Side-chain substitutions in a nanobody designed against cytochrome b561

The target is cytochrome b561 from Pseudomonadaceae, and the sequence used may be a single domain of it. The site examined is mostly helical, with neighbouring strand and loop residues, and mixes aromatic and charged side chains.

Target sequence: MIRFHGQAATHNAGLLIGRLCRHFHHKGSIETMEDGAQVRFDFGQCRMRAVAEHLLLDCQVADEPAGQRMRFVLEDHLLRFARHETLQLEWQAAPLEDDA

Starting nanobody, 120 residues: EVQLVESGGGLVQAGGSLRLSCAASGFTVSTTGMTWYRQAPGKEREWVAAITLSGSTTYADSVKGRFTISRDNSKNTVYLQMNSLKPEDTAVYYCNVPKDPFRIGGDDYWGQGTQVTVSS

Predicted starting complex, target first:
């Protein structure tokens, strides 16, 4: 189990999360929450949150290839959905944690 | 239509350097992520490094600090700069592009590979 984080400075985090959820509806399962949403794909899961002036992504995947796939999917869609912004999406590794 | 051609492999002494190239045709490298893998004899294929649409890079722990992935959009090419090479880096190196970003493995696009041999 590999965990990593993404973040982007944006005034539109909630809008971007909404667009992602609508697009991902047919690709994985979506659970909406007060501050964002969680998406589960065959290759992993991502918790998306709108916090202050940031979009935060918390990802958990089985292995490094799945992690690369998650980054590709999220970046591809976020960059396309951010019509009037240039997003700089930053990725950081996280310590391994149990989900208990 | 989509083709990936690796080059730049060869024989090098430990401590040396090589730069691998993955030239793409049939698509534009800036519109997808690209990943380097390697496979040593008798071992499973191992993930090495990846570069995303935004240019963010990630590396396997075994190569971090020694290898650098980069992209030149004007040449439609991704590079792997390999420094401080060790005999353990001996493998065939492959570049990979997802065919379907929502499915792992399967029908991804792969190059033919380029051999890297590091002698002690």
């Amino acid at each position: 189990m590999i965990r990593f984080h993404g973040q982007a400075a944006t005034h539109n985090a909630g809008l971007l999360i909404g667009r992602l959820c609508r697009h991902f509806h047919h690709k994985g399962s979506i659970e909406t929450m007060e501050d964002g949403a969680q998406v589960r794909f065959d290759f992993g899961q991502c918790r998306m949150r709108a916090v202050a002036e940031h979009l935060l992504l918390d990802c958990q995947v089985a292995d490094e290839p799945a992690g690369q796939r998650m980054r590709f999917v999220l970046e591809d869609h976020l960059l396309r959905f951010a019509r009037h912004e240039t997003l700089q999406l930053e990725w950081q590794a996280a310590p391994l944690e149990d989900d208990a | 239509e989509v083709q990936l051609v690796e080059s730049g492999g060869g024989l090098v002494q430990a401590g040396g350097s090589l730069r691998l190239s993955c030239a793409a045709s049939g698509f534009t490298v800036s519109t997808t992520g690209m990943t380097w893998y390697r496979q040593a004899p008798g071992k499973e294929r191992e993930w090495v490094a990846a570069i995303t649409l935004s240019g963010s890079t990630t590396y396997a722990d075994s190569v971090k600090g020694r290898f650098t992935i980069s992209r030149d959009n004007s040449k439609n090419t991704v590079y792997l700069q390999m420094n401080s090479l060790k005999p353990e880096d001996t493998a065939v190196y492959y570049c990979n592009v997802p065919k379907d970003p929502f499915r792992i493995g399967g029908d991804d696009y792969w190059g033919q590979g380029t051999q890297v041999t590091v002698s002690s």

Every structure and outcome here reflects a computed view of the interface, not a laboratory measurement. Residues are numbered sequentially along each chain rather than by an antibody scheme. Substitutions are always in the binder, and each candidate is made from and compared with the incumbent, the best design so far.

The first candidate changes Thr52 to Ala in CDR2 and Ile104 to Val in CDR3. Against the starting design, it loses on predicted binding. Neither design can be placed reliably on the target, so no contacts explain why these smaller side chains fare worse. The starting design remains the incumbent.

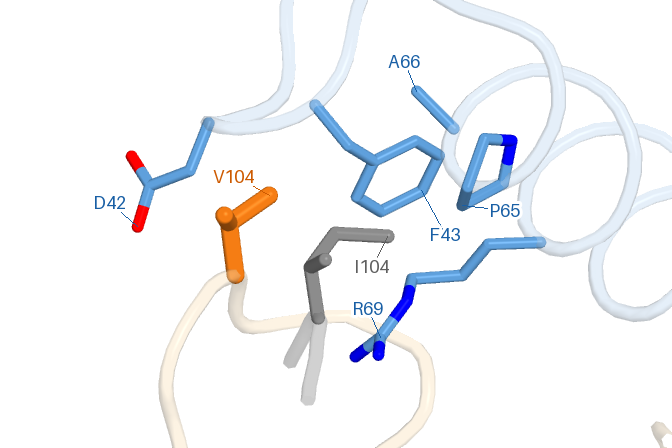
Ile104 to Val near target Asp42, Phe43 and Arg69, with the old side chain gray, the new one orange and target residues blue. Each close-up shows one of several predicted models, with close polar atoms joined by dashes; a bond that most other predictions lack is treated as absent in the text.

Changing Thr31 to Lys in CDR1, Leu53 to Pro in CDR2 and Ile104 to Ser in CDR3 is predicted to favor binding strongly. The binder now adopts a defined pose. Pro53 rests against target Phe72 and Glu75, Ser104 makes backbone and side-chain hydrogen bonds with target Asp42, and Lys31 grazes target Asp76. Proline may steady its loop, and serine offers a carboxylate the hydroxyl that isoleucine lacks, although the credit cannot be divided among them. All three substitutions are carried forward.

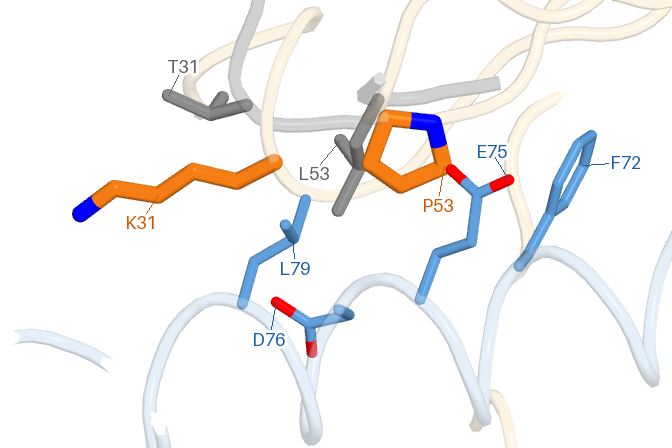
Leu53 to Pro and Thr31 to Lys, with target Phe72, Glu75, Asp76 and Leu79.

Applied to this binder, Thr35 to Val in CDR1 is predicted to be highly detrimental. Thr35 lightly touches target Phe72, whereas Val35 holds no consistent target contact. The substitution replaces a hydroxyl with a methyl at nearly constant size, and so faint a lost contact does not explain so large a decline. The incumbent stands.

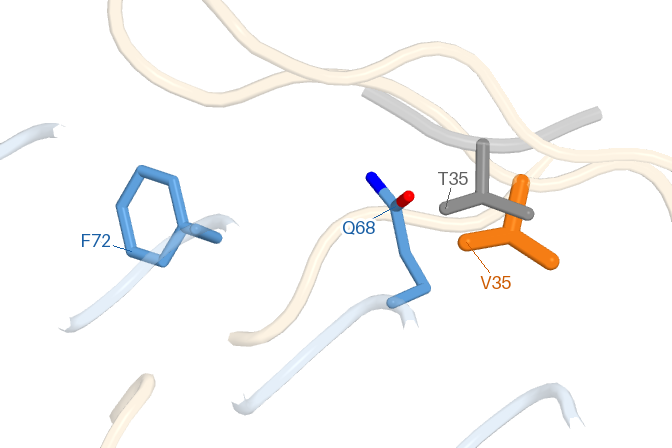
Thr35 to Val beside target Gln68 and Phe72.

Against the incumbent, Phe102 to Glu in CDR3 loses heavily on predicted binding. The binder's phenyl ring sits among target Phe24, Lys27, Phe41, Val73 and His77, and with glutamate no dependable pose remains. This largely aromatic and aliphatic pocket probably compensates poorly for stripping water from a carboxylate. Phe102 stays.

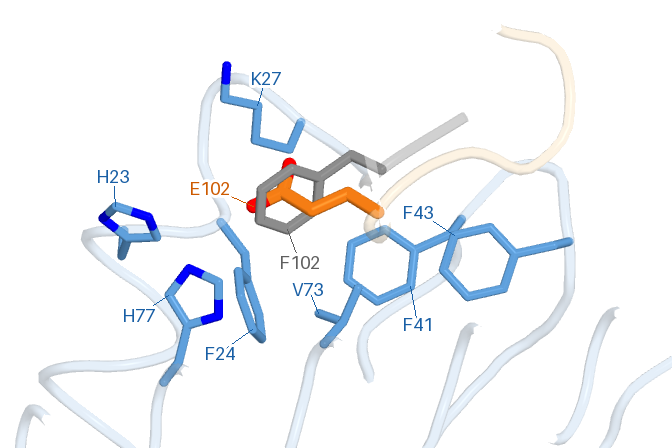
Phe102 to Glu laid onto the earlier pose, among target Phe24, Lys27, Phe41, Val73 and His77.

Within CDR3, Pro101 to Gly together with Asp108 to Tyr strongly disfavors modelled binding. In the incumbent, Pro101 brushes target Phe43, Arg69 and Val73, and Asp108 forms a salt bridge with that arginine. The candidate has no settled position and is dropped. A more flexible loop, the missing charge pair or the bulk of tyrosine could each contribute.

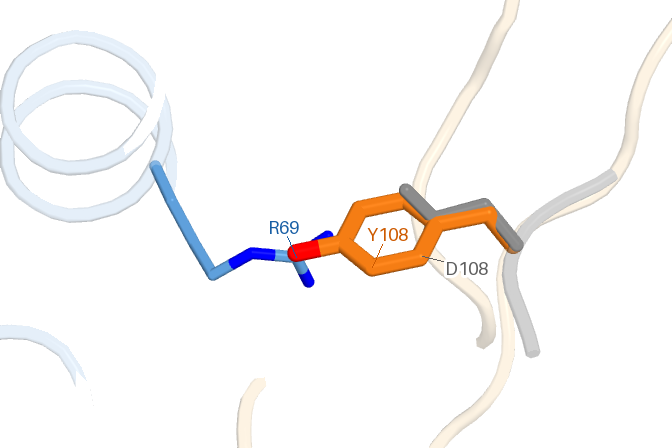
Asp108 to Tyr laid onto the earlier pose, beside target Arg69.

The combination of Pro53 to Leu, Phe102 to Tyr and Ser104 to Leu is expected to be very harmful to binding. It alters the proline lying against target Phe72 and Glu75, the ring in the aromatic pocket and the serine bonded to target Asp42, and the pose becomes uncertain. Leucine supplies neither proline's rigidity nor serine's hydroxyl, so the result cannot show whether tyrosine alone would fit. None of the three is kept.

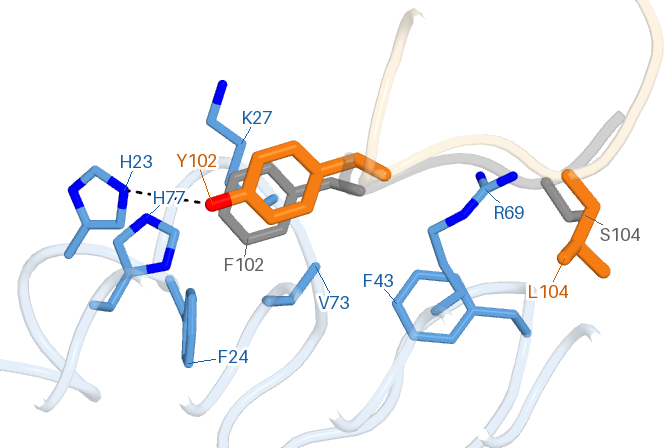
Phe102 to Tyr and Ser104 to Leu, with target Phe24, Lys27, Phe43, Arg69 and His77.

Ser54 to Thr in CDR2 loses to the incumbent on computed binding. Both residues hydrogen-bond to target Glu75 through backbone and side chain, and threonine adds packing against target Glu75 and Leu79. The contacts therefore do not account for the loss, though a branched side chain may suit this turn less well. Serine is retained.

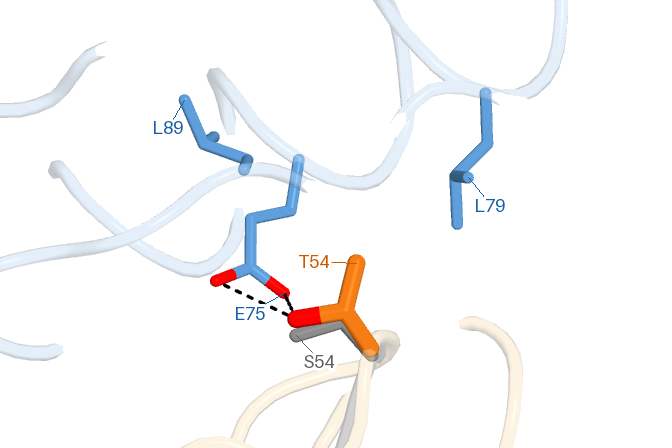
Ser54 to Thr near target Glu75, Leu79 and Leu89.

Returning Lys31 to Thr while changing Thr52 to Ser disfavors predicted binding. Position 31 only skims target Asp76 with either residue. Ser52 preserves the hydrogen bond to target Glu75 and the contact with target Phe72, but gives up threonine's packing against target Arg71 and Glu75. Binder Pro98 also stops packing against Phe72. The missing methyl at position 52 is a plausible cause, though it is not tested alone, and the incumbent is unchanged.

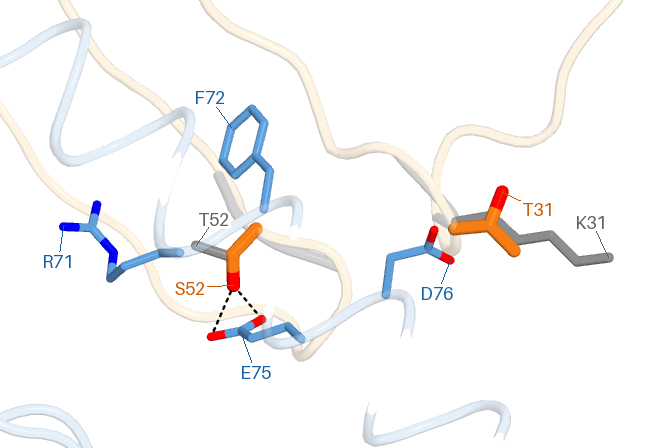
Thr52 to Ser and Lys31 to Thr, with target Arg71, Phe72, Glu75 and Asp76.

Applied together, Gly33 to Lys in CDR1, Thr52 to Val and Pro53 to Gln are predicted to be severely detrimental. All three original residues meet target Phe72, the glycine only marginally, and the candidate cannot be positioned with confidence. Valine cannot reproduce threonine's hydrogen bond to target Glu75, and the long lysine and glutamine side chains may crowd this surface. The candidate is set aside.

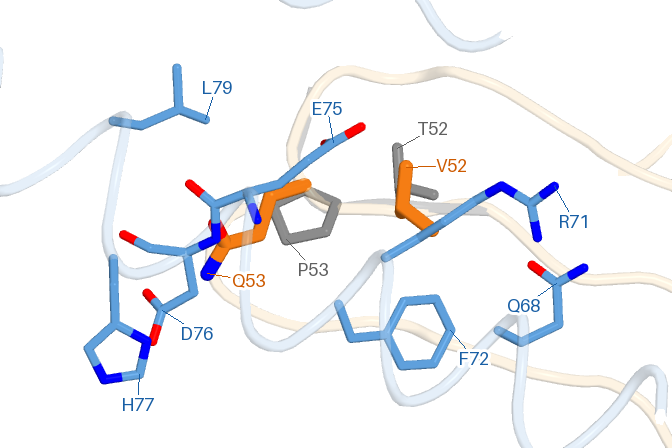
Thr52 to Val and Pro53 to Gln laid onto the earlier pose, near target Arg71, Phe72, Glu75 and Asp76.

On its own, Pro53 to Val falls far behind the incumbent in predicted binding. Proline's packing against target Phe72 and Glu75 gives way to glancing contacts with target Phe72 and Asp76, and neighbouring binder Thr52 loses its packing against Phe72. Because valine is also small and nonpolar, the result suggests that proline's ring shape and backbone restraint matter more than hydrophobicity. Pro53 stays.

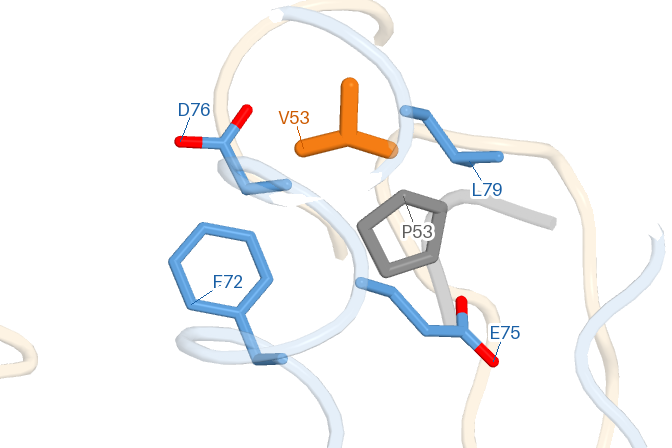
Pro53 to Val beside target Phe72, Glu75, Asp76 and Leu79.

Thr32 to Lys in CDR1, paired with Pro98 to His in CDR3, favors modelled binding. Lys32 has no persistent target contact, where threonine just reached target Phe72. His98 lies against target Arg69 and Phe72, as proline did. Elsewhere, binder Ala50 gains packing against Phe72 and binder Pro101 gains a backbone hydrogen bond to Arg69, while the salt bridge from binder Asp108 disappears. The benefit may come from the loops resettling, and it cannot be assigned to either substitution alone. Both enter the incumbent.

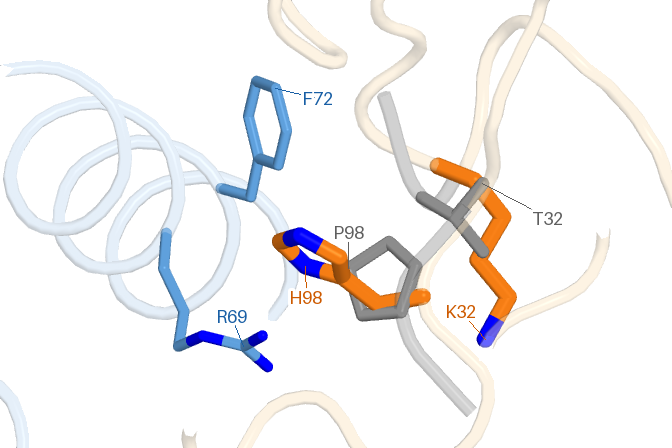
Pro98 to His and Thr32 to Lys, with target Arg69 and Phe72.

In this new background, Ser104 to Lys is predicted to be detrimental. Lysine keeps the backbone hydrogen bond to target Asp42 and lies along target Asp42 and Phe43, but serine's side-chain hydrogen bond is lost and no salt bridge replaces it. A short, well-placed hydroxyl appears to serve this aspartate better than an opposite charge on a long chain. Ser104 is retained.

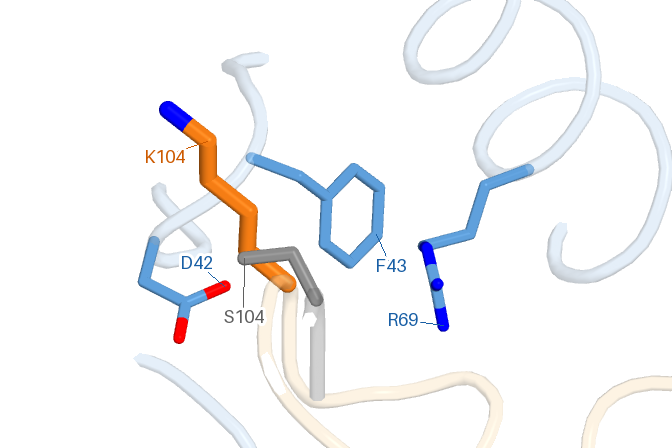
Ser104 to Lys near target Asp42, Phe43 and Arg69.

Against the incumbent, Gly33 to Leu with Gly105 to Asp in CDR3 loses on predicted binding. Leu33 packs against target Gln68 and Phe72, where glycine hardly reached the ring, and binder Pro101 also gains contact with Phe72. However, binder Ala50 and Thr52 lose their packing there, and Thr52 loses its hydrogen bond to target Glu75. Asp105 exchanges a faint contact with target Arg69 for a negative charge close to target Asp42. Displacement of CDR2 and charge repulsion are both plausible costs, and both glycines remain.

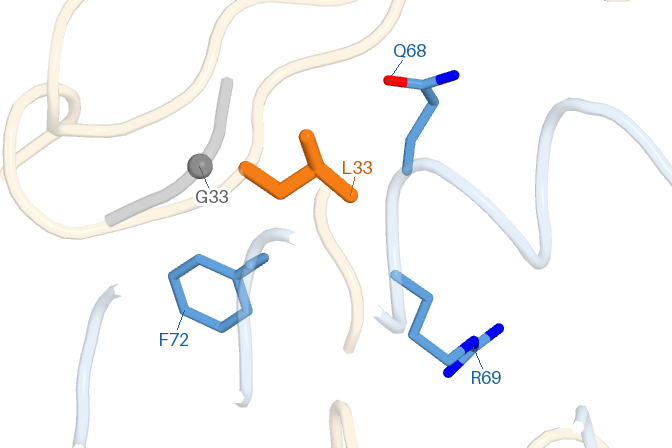
Gly33 to Leu beside target Gln68, Arg69 and Phe72.

Within CDR3, His98 to Glu, Pro101 to Trp and Phe102 to Lys together strongly disfavor computed binding. The original residues supply packing against target Arg69 and Phe72, a backbone hydrogen bond to that arginine, and the ring in the pocket. No reliable pose survives their replacement. A charge in the pocket and a reshaped loop are likely liabilities, and the candidate is discarded.

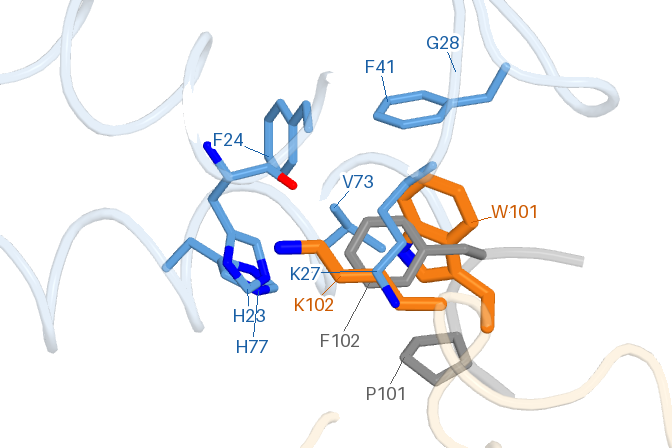
Phe102 to Lys and Pro101 to Trp laid onto the earlier pose, among target Phe24, Lys27, Phe41, Val73 and His77.

Ala50 to Thr and Thr58 to Glu in CDR2, combined with Phe102 to Thr, are predicted to be highly detrimental. Thr50 hydrogen-bonds to target Gln68, which alanine packed against. Glu58 trades threonine's hydrogen bond to Gln68 for a salt bridge with target Arg71, but sits near the like charge of target Glu75. Binder Thr52 loses its hold on Glu75, and both it and binder Ser54 gain contacts with target Asp76, while framework Trp47 parts from target Glu64. In the pocket, Thr102 reaches only target Lys27 and Phe41. An underfilled pocket and a shifted CDR2 may outweigh the new polar contacts. The incumbent stands.

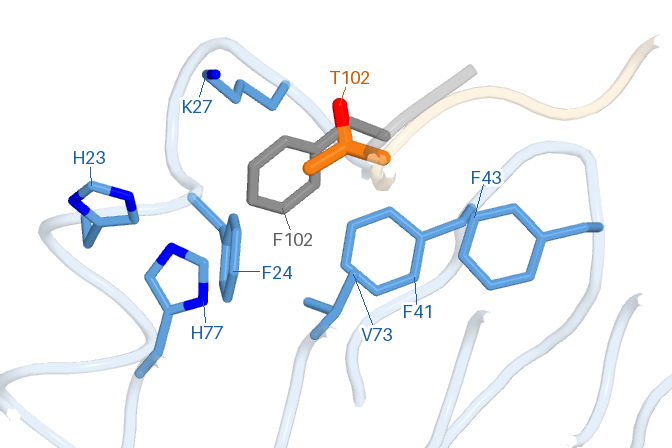
Phe102 to Thr among target Phe24, Lys27, Phe41, Val73 and His77.

Phe102 to Glu, now made in the binder carrying Lys32 and His98, again loses heavily on predicted binding. This time a pose is retained. Glu102 hydrogen-bonds to target His23 and His77, forms a salt bridge with target Lys27 and keeps much of the packing, though not that with target Phe41. Binder Thr58 and Pro101 gain packing against target Arg71 and Val73, respectively. These additions apparently cannot repay the loss of the ring and the burial of a charge, so phenylalanine stays.

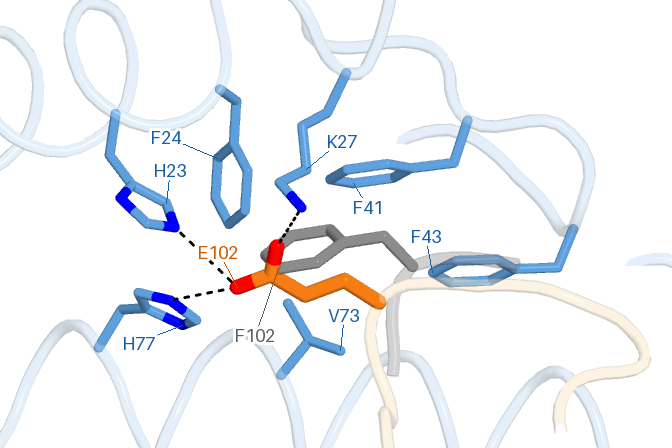
Phe102 to Glu with target His23, Phe24, Lys27, Phe41 and His77.

Ser56 to Thr in CDR2, together with Asp100 to Gly and Arg103 to Ile in CDR3, strongly disfavors modelled binding. In the incumbent, Ser56 makes only slight contact with target Glu75 and Trp91, while binder Asp100 and Arg103 each form a backbone hydrogen bond to target Arg69. The candidate has no well-defined placement. Backbone bonds depend on loop shape, which a flexible glycine or a branched isoleucine could disturb, although no single substitution can be blamed. None is carried forward.

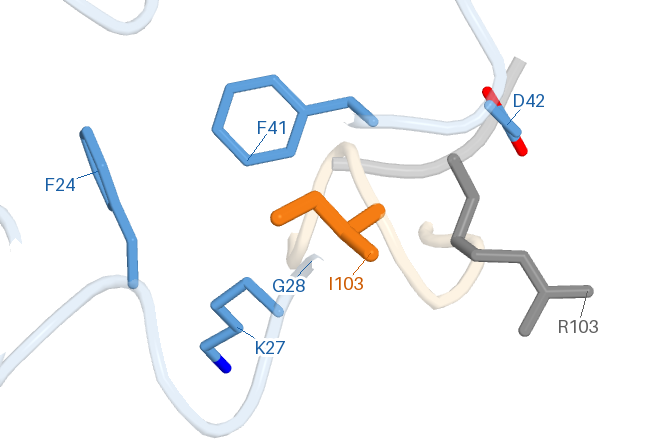
Arg103 to Ile laid onto the earlier pose, near target Phe24, Lys27, Gly28, Phe41 and Asp42.

Thr35 to Val, repeated in the current incumbent, is predicted to be beneficial for binding. Where threonine only grazes target Phe72, valine now packs against both that ring and target Gln68, although binder Ala50 loses its Phe72 contact and binder Thr58 its hydrogen bond to Gln68. The background in which this substitution fared much worse differs only at positions 32 and 98. Lys32, His98 or both may therefore seat the binder so that valine's nonpolar surface can reach the target. Val35 is kept.

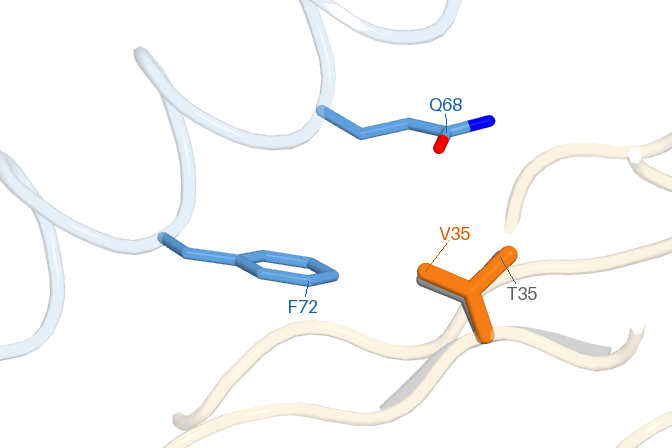
Thr35 to Val next to target Gln68 and Phe72.

This last candidate is the best design overall. It differs from the start in carrying Lys31, Lys32, Val35, Pro53, His98 and Ser104. Its modelled interface is well defined, and it is predicted to bind far better than the starting nanobody.

Final nanobody: EVQLVESGGGLVQAGGSLRLSCAASGFTVSKKGMVWYRQAPGKEREWVAAITPSGSTTYADSVKGRFTISRDNSKNTVYLQMNSLKPEDTAVYYCNVHKDPFRSGGDDYWGQGTQVTVSS

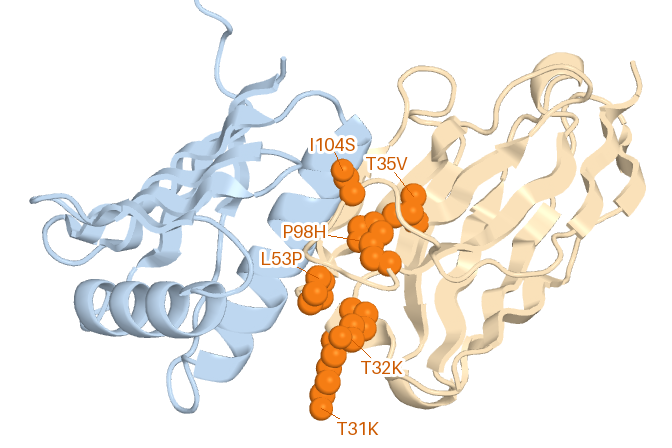
The whole final complex, with the target pale blue, the binder pale orange and the side chains that differ from the start shown as orange spheres.

Taken together, the predictions favor a binder that fills the pocket formed by target Phe24, Lys27, Phe41, Val73 and His77 with a phenyl ring at position 102, and that covers target Phe72 with the compact side chains of Val35, Thr52, Pro53 and His98. Valine at position 35 helps only in the background carrying Lys32 and His98. The target's carboxylates appear best served by short hydroxyl side chains, with binder Thr52 and Ser54 meeting target Glu75 and binder Ser104 meeting target Asp42. The backbone of binder Asp100 and Arg103 holds target Arg69, and framework Trp47 covers target Glu64, Pro65 and Gln68. The predictions disfavor a charged or small residue at position 102, replacement of Pro53 and a long side chain at position 104. Less certainly, since these changes appear only in combination, they also disfavor bulk at position 33, negative charge beside target Asp42 or Glu75, and glycine at position 100 or 101.